# Substitutions in a minibinder against a MerR family regulator

The target is a MerR family transcriptional regulator from Micrococcales, possibly a single domain of it.

Target sequence: MLSIGEIAHSTGVSRRMLRHWEGEGLLTPATTDPVTGYRRYQDSQLGRVRAIMELRALGFGLAEIGQLLDPRIEQSTLEVLLTHQVDALQRQITEASTRLVHVQHRLDIIQSKSMEGTDARVGDIRSVVFPHRREGCAPCPPPTPKSSATTSSASPRTVSPAPT

Starting minibinder, 89 residues: SLEAILKSGDDAETKAAEYMHEQQRSAYERYEASGDLDGFARSIRRIVREFTKHPKFREVALEKLADMGKAIASNRKLARVLLQILLEN

This is the structural model for those sequences.
């Protein structure tokens, strides 16, 4: 039998998070002391905690994780949840790829100015890097650096952010 | 003792939580045997005061006090005592 602190130490999940998962019905103590409320868990529940961690890392919400871990889940429900997450991750890849192109373009501009030996100022760099920070006057310039034609729609390889 | 737990390093909060649980259960068992509600209140206040001397353990003590209050909510006298001590801290 393990305490909540021993689970936290073994898995790296905070005690606050483990109690949150209990409140959401994802993790139920094997015993709860009827006097003190002290929680104890079976060693086998480490597997469930690690499964919850892995599903969160794939970006599932806690309600979806509860359904995915239910052994009675219907095939059609499982397919819907996984398809929804595939679509969500694909959108995140597209958004990240767009941001990558924009940051790369600005990096190319800065590197071109540095290679010309110009007296680039900190203020100039700021306006190039963040053109939309100014009130209403800094439209994104129409750049045609060499890199824009070579950016294929190849997705970034790693998609790990969980939407929260 | 709580001082020994402070020196244990990595597991200090986990061991403090277990120590608090043992002290809470001991206080309850003495109350169950004697009916001494004031003795129960004094025992719990002393344990909470001991923990709150150490900022590292203060949240542990308050969390365990709240957990106990929920667990024995059907015993109105004990639950009232625990709530009062929680509000004092």
């Amino acid at each position: 039998m393990l305490s909540i602190g021993e689970i936290a130490h073994s898995t790296g999940v905070s005690r606050r998070m483990l109690r949150h998962w209990e409140g959401e019905g994802l993790l139920t103590p094997a015993t709860t002391d009827p006097v003190t409320g002290y929680r104890r868990y079976q060693d086998s529940q480490l597997g469930r905690v690690r499964a919850i961690m892995e599903l969160r890392a794939l970006g599932f919400g806690l309600a979806e994780i509860g359904q995915l871990l239910d052994p009675r889940i219907e095939q059609s429900t499982l397919e819907v949840l996984l398809t929804h997450q595939v679509d969500a991750l694909q959108r995140q890849i597209t958004e990240a790829s767009t941001r990558l192109v924009h940051v790369q373009h600005r990096l190319d501009i800065i590197q071109s100015k540095s290679m010309e030996g110009t007296d680039a100022r900190v203020g100039d760099i700021r306006s190039v890097v963040f053109p939309h920070r100014r009130e209403g006057c800094a439209p994104c310039p129409p750049p045609t650096p060499k890199s824009s034609a070579t950016t294929s729609s190849a997705s970034p390889r790693t998609v790990s952010p969980a939407p929260t | 003792s709580l001082e020994a737990i402070l020196k244990s390093g990595d597991d200090a909060e986990t061991k403090a939580a277990e120590y608090m649980h043992e002290q809470q259960r001991s206080a309850y068992e003495r109350y169950e045997a004697s009916g001494d509600l004031d003795g129960f209140a004094r025992s719990i206040r002393r344990i909470v005061r001991e923990f709150t001397k150490h900022p590292k353990f203060r949240e542990v003590a308050l969390e365990k006090l709240a957990d106990m209050g929920k667990a024995i909510a059907s015993n109105r006298k004990l639950a009232r005592v625990l709530l009062q001590i929680l509000l004092e801290n």

The site on the target combines helical residues, including G5, E6, H9, R15 and R19, with a strand-and-loop stretch from D33 to R40. The binder faces it with helices 2 and 4. Below, target residues are labelled as such, and all others belong to the binder.

All structures and outcomes here are computed, and none has been confirmed by experiment. Each variant is made from and compared with the working design, the best one so far.

## Variant 1: D11A and E18D

Loop residue D11 grazes target H9, and E18 in helix 2 has marginal contact with target Y38. Built from the starting design, the D11A/E18D variant is predicted to be the weaker binder.

A11 has no stable contact, while D18 hydrogen-bonds to target Y38. The new bond apparently does not offset the cost, which could come from either substitution. Neither is kept.

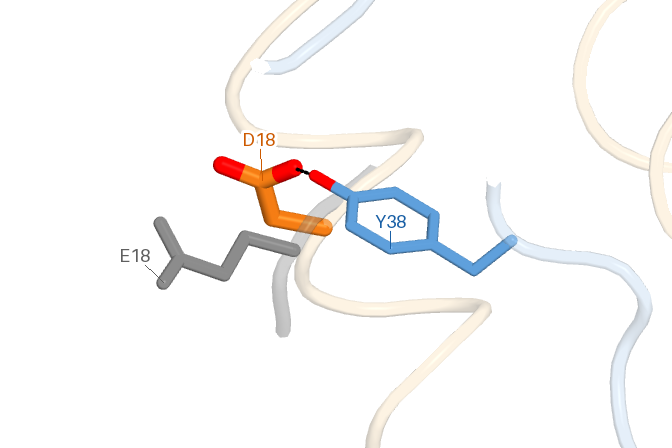
E18D beside target Y38, with the old side chain in gray, the new one in orange and the target in blue. Here and below, any dashes link polar atoms that lie close in one sampled model; the text follows the consensus of the predictions, so the two can differ.

## Variant 2: A17E

A17 in helix 2 only just reaches target R15 and Y38. With A17E, predicted binding comes out stronger than for the working design.

E17 forms a salt bridge with target R15 and rests against target Y38, which K64 no longer contacts. A longer, acidic side chain probably helps by spanning the gap to a basic patch. A17E is carried forward.

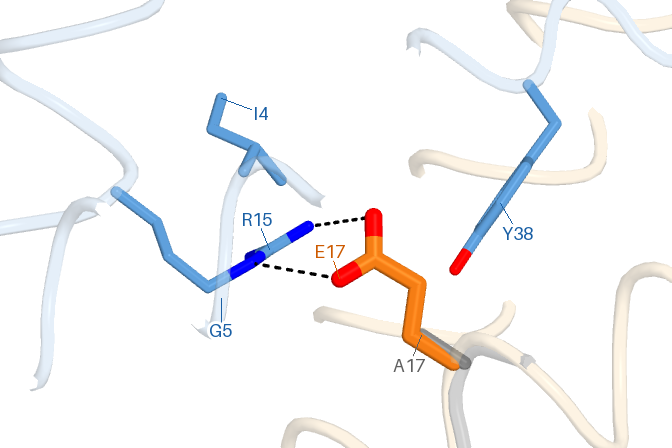
A17E with target I4, G5, R15 and Y38.

## Variant 3: H21L and D67N

H21 in helix 2 lies against target D33, T36 and Y38 and hydrogen-bonds to that threonine. D67 in helix 4 forms salt bridges with target R19 and R39. Of the working design and the H21L/D67N variant, the better predicted binder is the working design, by far.

The variant cannot be placed reliably on the target, so its contacts are unknown. Leucine lacks histidine's hydrogen-bonding groups and asparagine lacks aspartate's charge, and either loss could be responsible. Both are dropped.

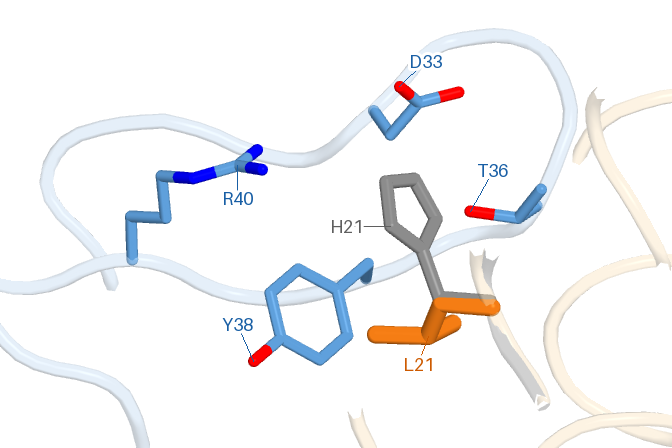
H21L, overlaid on the earlier design's pose, with target D33, T36, Y38 and R40.

## Variant 4: V60I and E63D

In helix 4, V60 has no lasting target contact, while E63 forms salt bridges with target R15 and R19. The V60I/E63D variant is modelled as neither stronger nor weaker than the working design.

I60 also makes no stable contact, and the shorter D63 merely brushes target R19. This suggests that the E63 salt bridges add little net benefit. The working design is unchanged.

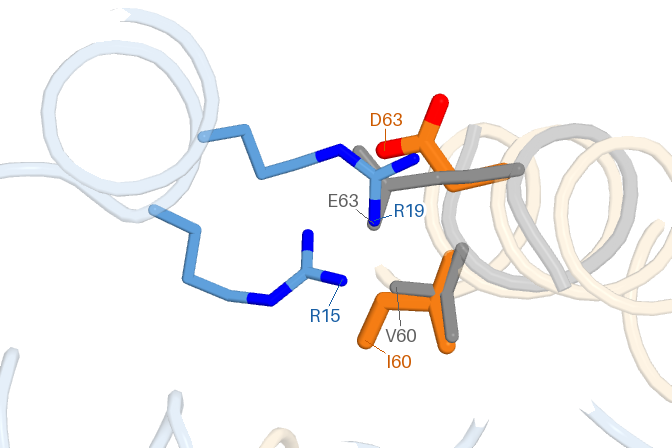
E63D and V60I with target R15 and R19.

## Variant 5: K64S and L87K

K64 in helix 4 holds a positive charge near target R15 and R19, and L87 in helix 5 has no consistent target contact. With K64S and L87K, computed binding comes out stronger than for the working design.

S64 lightly touches target T36, and K87 stays out of the interface. T14 and E17 gain hydrogen bonds to the backbone of target G5, T14 meets target E6, and E17 loses its bridge to target R15. Relief of charge repulsion is a plausible reason, although K64S is not tested alone. Both substitutions are carried forward.

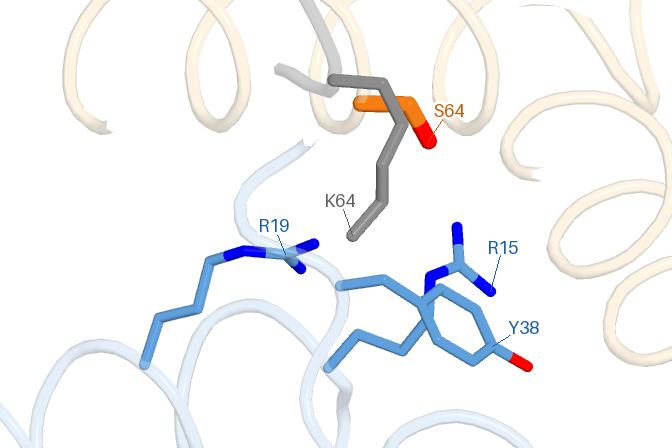
K64S with target R15, R19 and Y38.

## Variant 6: E63V

E63 still pairs with target R15 and R19 and lies along the latter. Between the working design and the E63V variant, the prediction favors neither.

V63 scarcely reaches target R19. E13, T14 and E17 in helix 2 gain contacts with target R15, while the hydrogen bonds to target G5 disappear. The charge at 63 again looks dispensable, perhaps helped here by this rearrangement. The working design keeps E63.

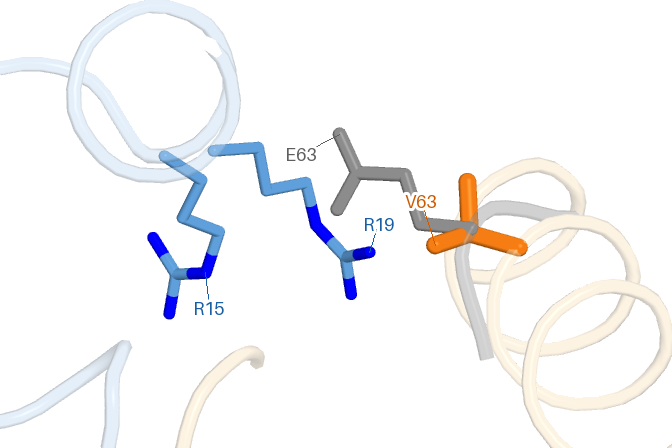
E63V with target R15 and R19.

## Variant 7: D11L

In the working design, loop residue D11 rests against target H9. The D11L variant built from it is predicted to bind more weakly.

L11 keeps that contact. However, the salt bridges from E13 to target R15 and from E17 to target R19 are lost, and E17 pairs with target R15 instead. Aspartate may help position the start of helix 2, which would also fit the variant containing D11A. D11 stays.

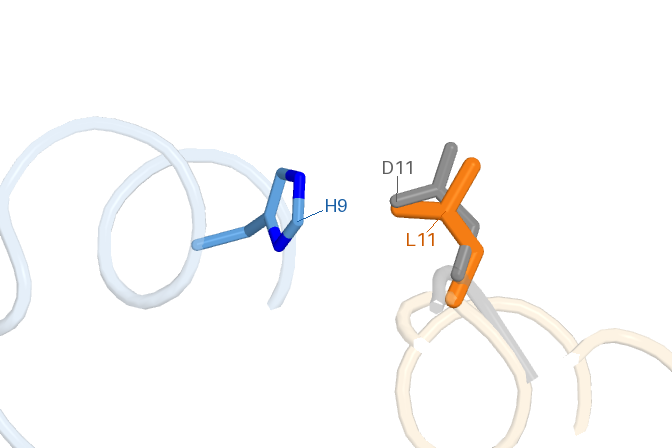
D11L beside target H9.

## Variant 8: D67S

D67 bridges target R19 and R39 and sits against target G37. With D67S, modelled binding is weaker than for the working design.

S67 hydrogen-bonds to both arginines and still touches the glycine. Because the partners are the same, the likely loss is the negative charge, for which a neutral hydroxyl is a poor stand-in. D67 is retained.

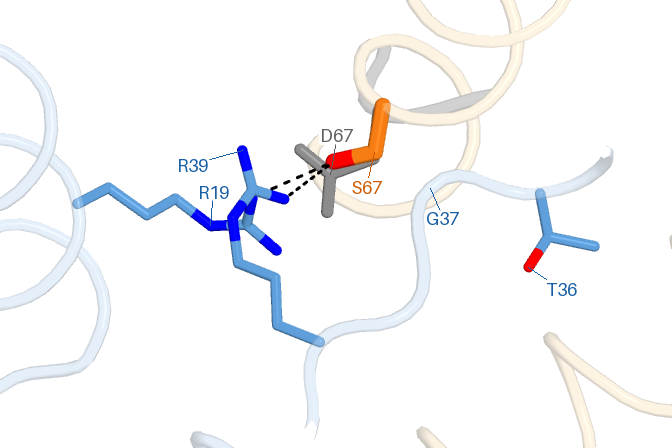
D67S with target R19, T36, G37 and R39.

## Variant 9: V60R and A71K

V60 now grazes target R15, and A71, further along helix 4, skims target D33 through G37. Of the working design and the V60R/A71K variant, the working design is expected to bind better.

R60 contacts target R15, bringing like charges together, and K71 lies against target P34, V35 and G37. E18 gains a salt bridge to target R40, but T14 loses its hold on target G5. Repulsion at 60 or crowding at 71 could outweigh the added contacts. Neither substitution is kept.

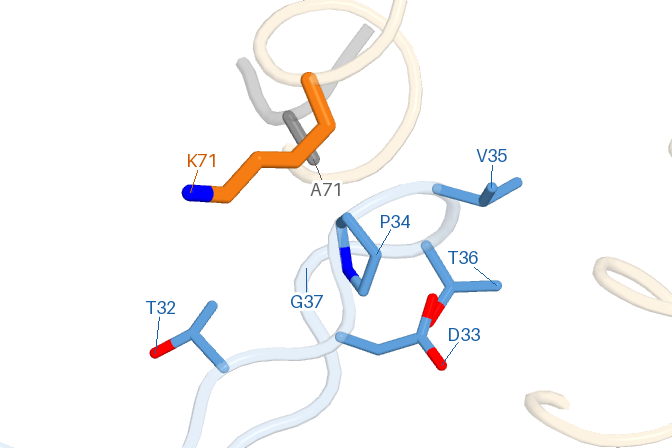
A71K with target residues T32 through G37.

## Variant 10: T14D and Q23M

In helix 2, T14 touches target G5 and E6 and hydrogen-bonds to the glycine's backbone, while Q23 has no stable contact. The T14D/Q23M variant is computed to be a weaker binder than the working design.

D14 still touches target G5, without the hydrogen bond, and forms a salt bridge with target R15. M23 remains outside the interface. E17 also loses its bond to target G5, and E13 its bridge to target R15. Trading backbone bonds for a charge pair may be unfavorable, though Q23M could contribute. Both are discarded.

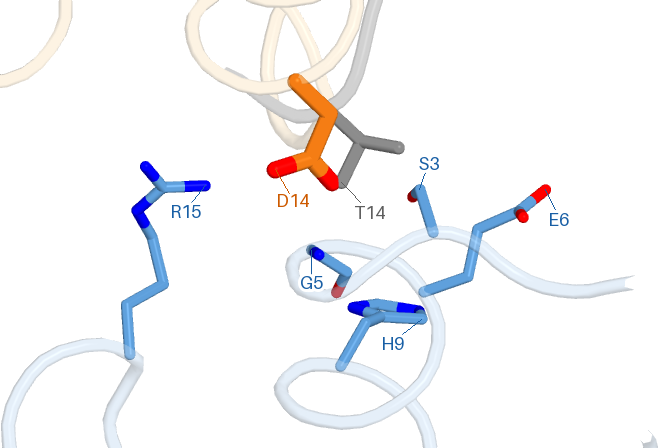
T14D with target S3, G5, E6, H9 and R15.

## Variant 11: T14R

Here T14, with its contacts to target G5 and E6, is replaced on its own. With T14R, predicted binding comes out weaker than for the working design.

R14 forms a salt bridge with target E6 but leaves target G5, and E17 switches from target R19 to target R15. The small threonine probably fits against the target backbone in a way that a long, charged side chain cannot. T14 stays.

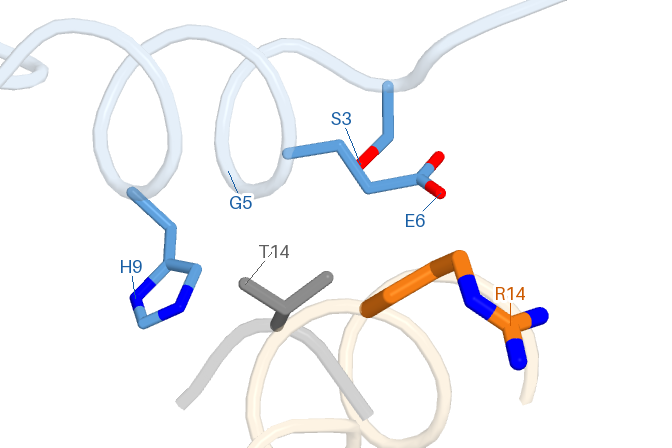
T14R with target S3, G5, E6 and H9.

## Variant 12: D10H

Loop residue D10 makes only glancing contact with target H9. Of the working design and the D10H variant, the better modelled binder is the working design.

H10 touches target H9 just as lightly, so the local contacts do not explain the result. The effect may be indirect, since T14 loses its hydrogen bond to target G5 and E17 trades target R19 for target R15. D10H is not adopted.

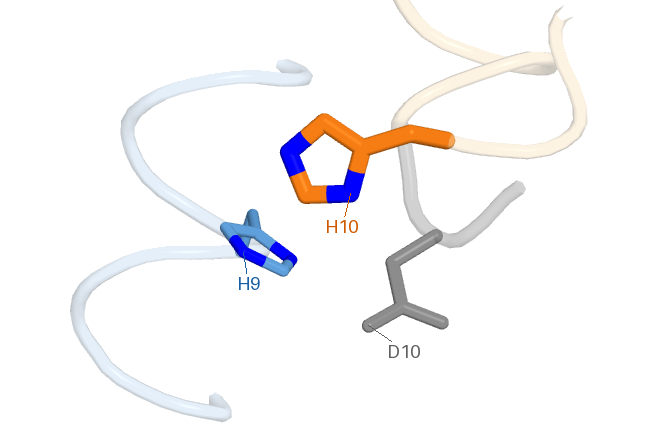
D10H beside target H9.

## Variant 13: T14D and Q24F

T14 hydrogen-bonds to the backbone of target G5, and Q24, further along helix 2, brushes target T36. Built from the working design, the T14D/Q24F variant is the weaker binder in the prediction.

F24 gains no closer contact despite its size. D14 again pairs with target R15, and both hydrogen bonds to target G5 vanish. The repeated pattern points toward T14D, although neither variant isolates it. The working design stands.

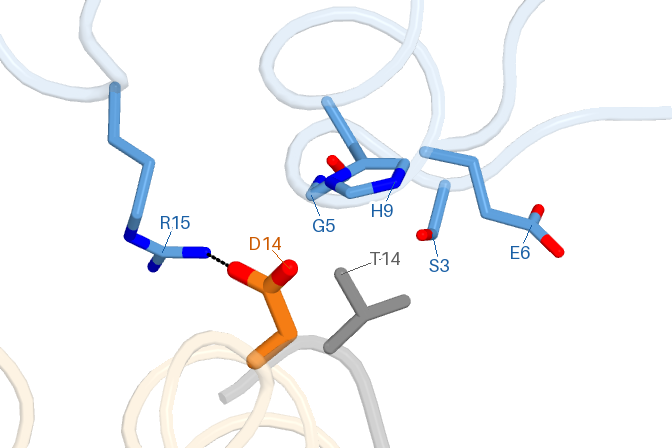
T14D among target S3, G5, E6, H9 and R15.

## Variant 14: E17Y and V60W

E17 hydrogen-bonds to the backbone of target G5, pairs with target R19 and lies against target Y38. V60 just reaches target R15. With E17Y and V60W, computed binding is weaker than for the working design.

Both aromatic rings rest on target R15, and Y17 also touches target G5, but the glutamate's hydrogen bond and salt bridge are gone. Bulk seems a poor replacement for these polar contacts, though the two effects cannot be separated. Neither substitution is kept.

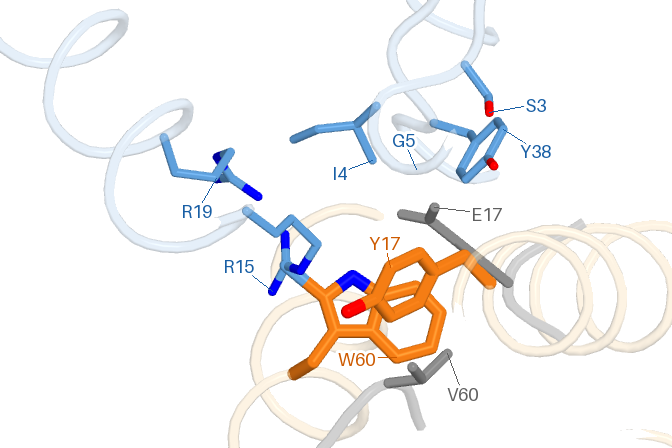
E17Y and V60W with target S3, I4, G5, R15, R19 and Y38.

## Variant 15: D67Y and A71P

D67 pairs with target R19 and R39, while A71 skirts the target loop around V35. Of the working design and the D67Y/A71P variant, the working design is predicted to bind far better.

Y67 leans on target R19 with no salt bridge, P71 touches target P34, and E17 loses its bridge to target R19. The missing charge probably hurts, as with D67S, and proline may also distort helix 4. Both are dropped.

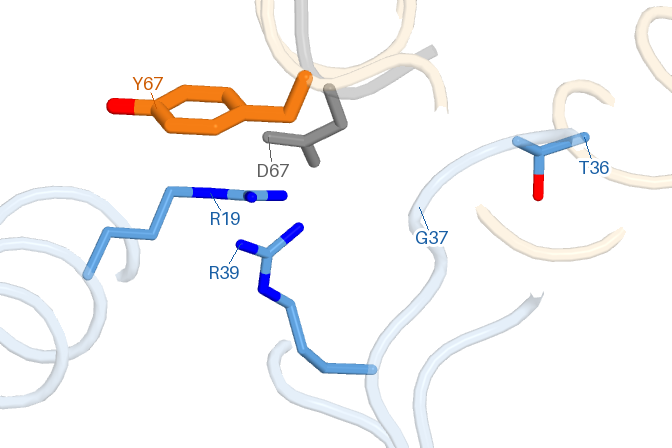
D67Y with target R19, T36, G37 and R39.

## The resulting design and what the target wants

The best design overall is variant 5, which carries A17E, K64S and L87K and is predicted to bind far better than the start.

Final sequence: SLEAILKSGDDAETKAEEYMHEQQRSAYERYEASGDLDGFARSIRRIVREFTKHPKFREVALESLADMGKAIASNRKLARVLLQILKEN

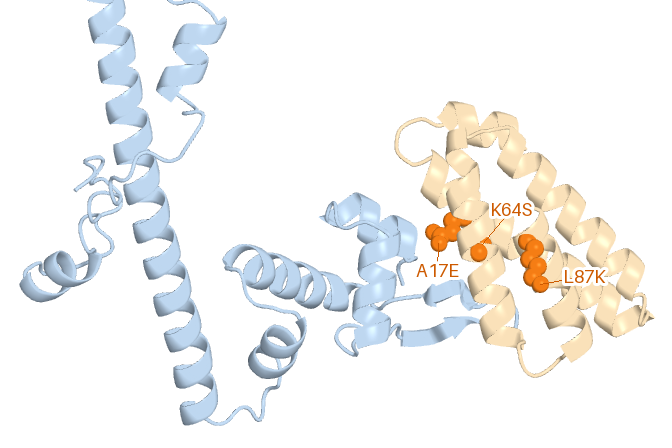
The whole final complex, with the target in pale blue, the binder in pale orange and the side chains that differ from the start as orange spheres.

The predictions favor well-placed acidic side chains facing target R15, R19 and R39. The clearest cases are glutamate at binder position 17 and aspartate at 67, whereas 63 tolerates aspartate or valine. They also favor threonine at 14, which joins E17 in bonding to the backbone of target G5, and aspartates at loop positions 10 and 11. A small, neutral residue at 64 appears helpful, though it is seen only alongside L87K.

On the target stretch from D33 to Y38, the modelled interface rests on polar contacts from H21 and R25, packing by Y28, M68 and I72, and a backbone hydrogen bond from M68. Of these, only H21 is varied, and only in a pair, so their individual requirements remain uncertain.

The predictions argue against removing the charge at 67 or introducing one at 14. Paired substitutions also suggest avoiding positive charge near the target arginines, aromatic bulk at 17 and 60, and proline within helix 4. A new salt bridge or extra packing does not reliably improve predicted binding when it displaces existing polar contacts.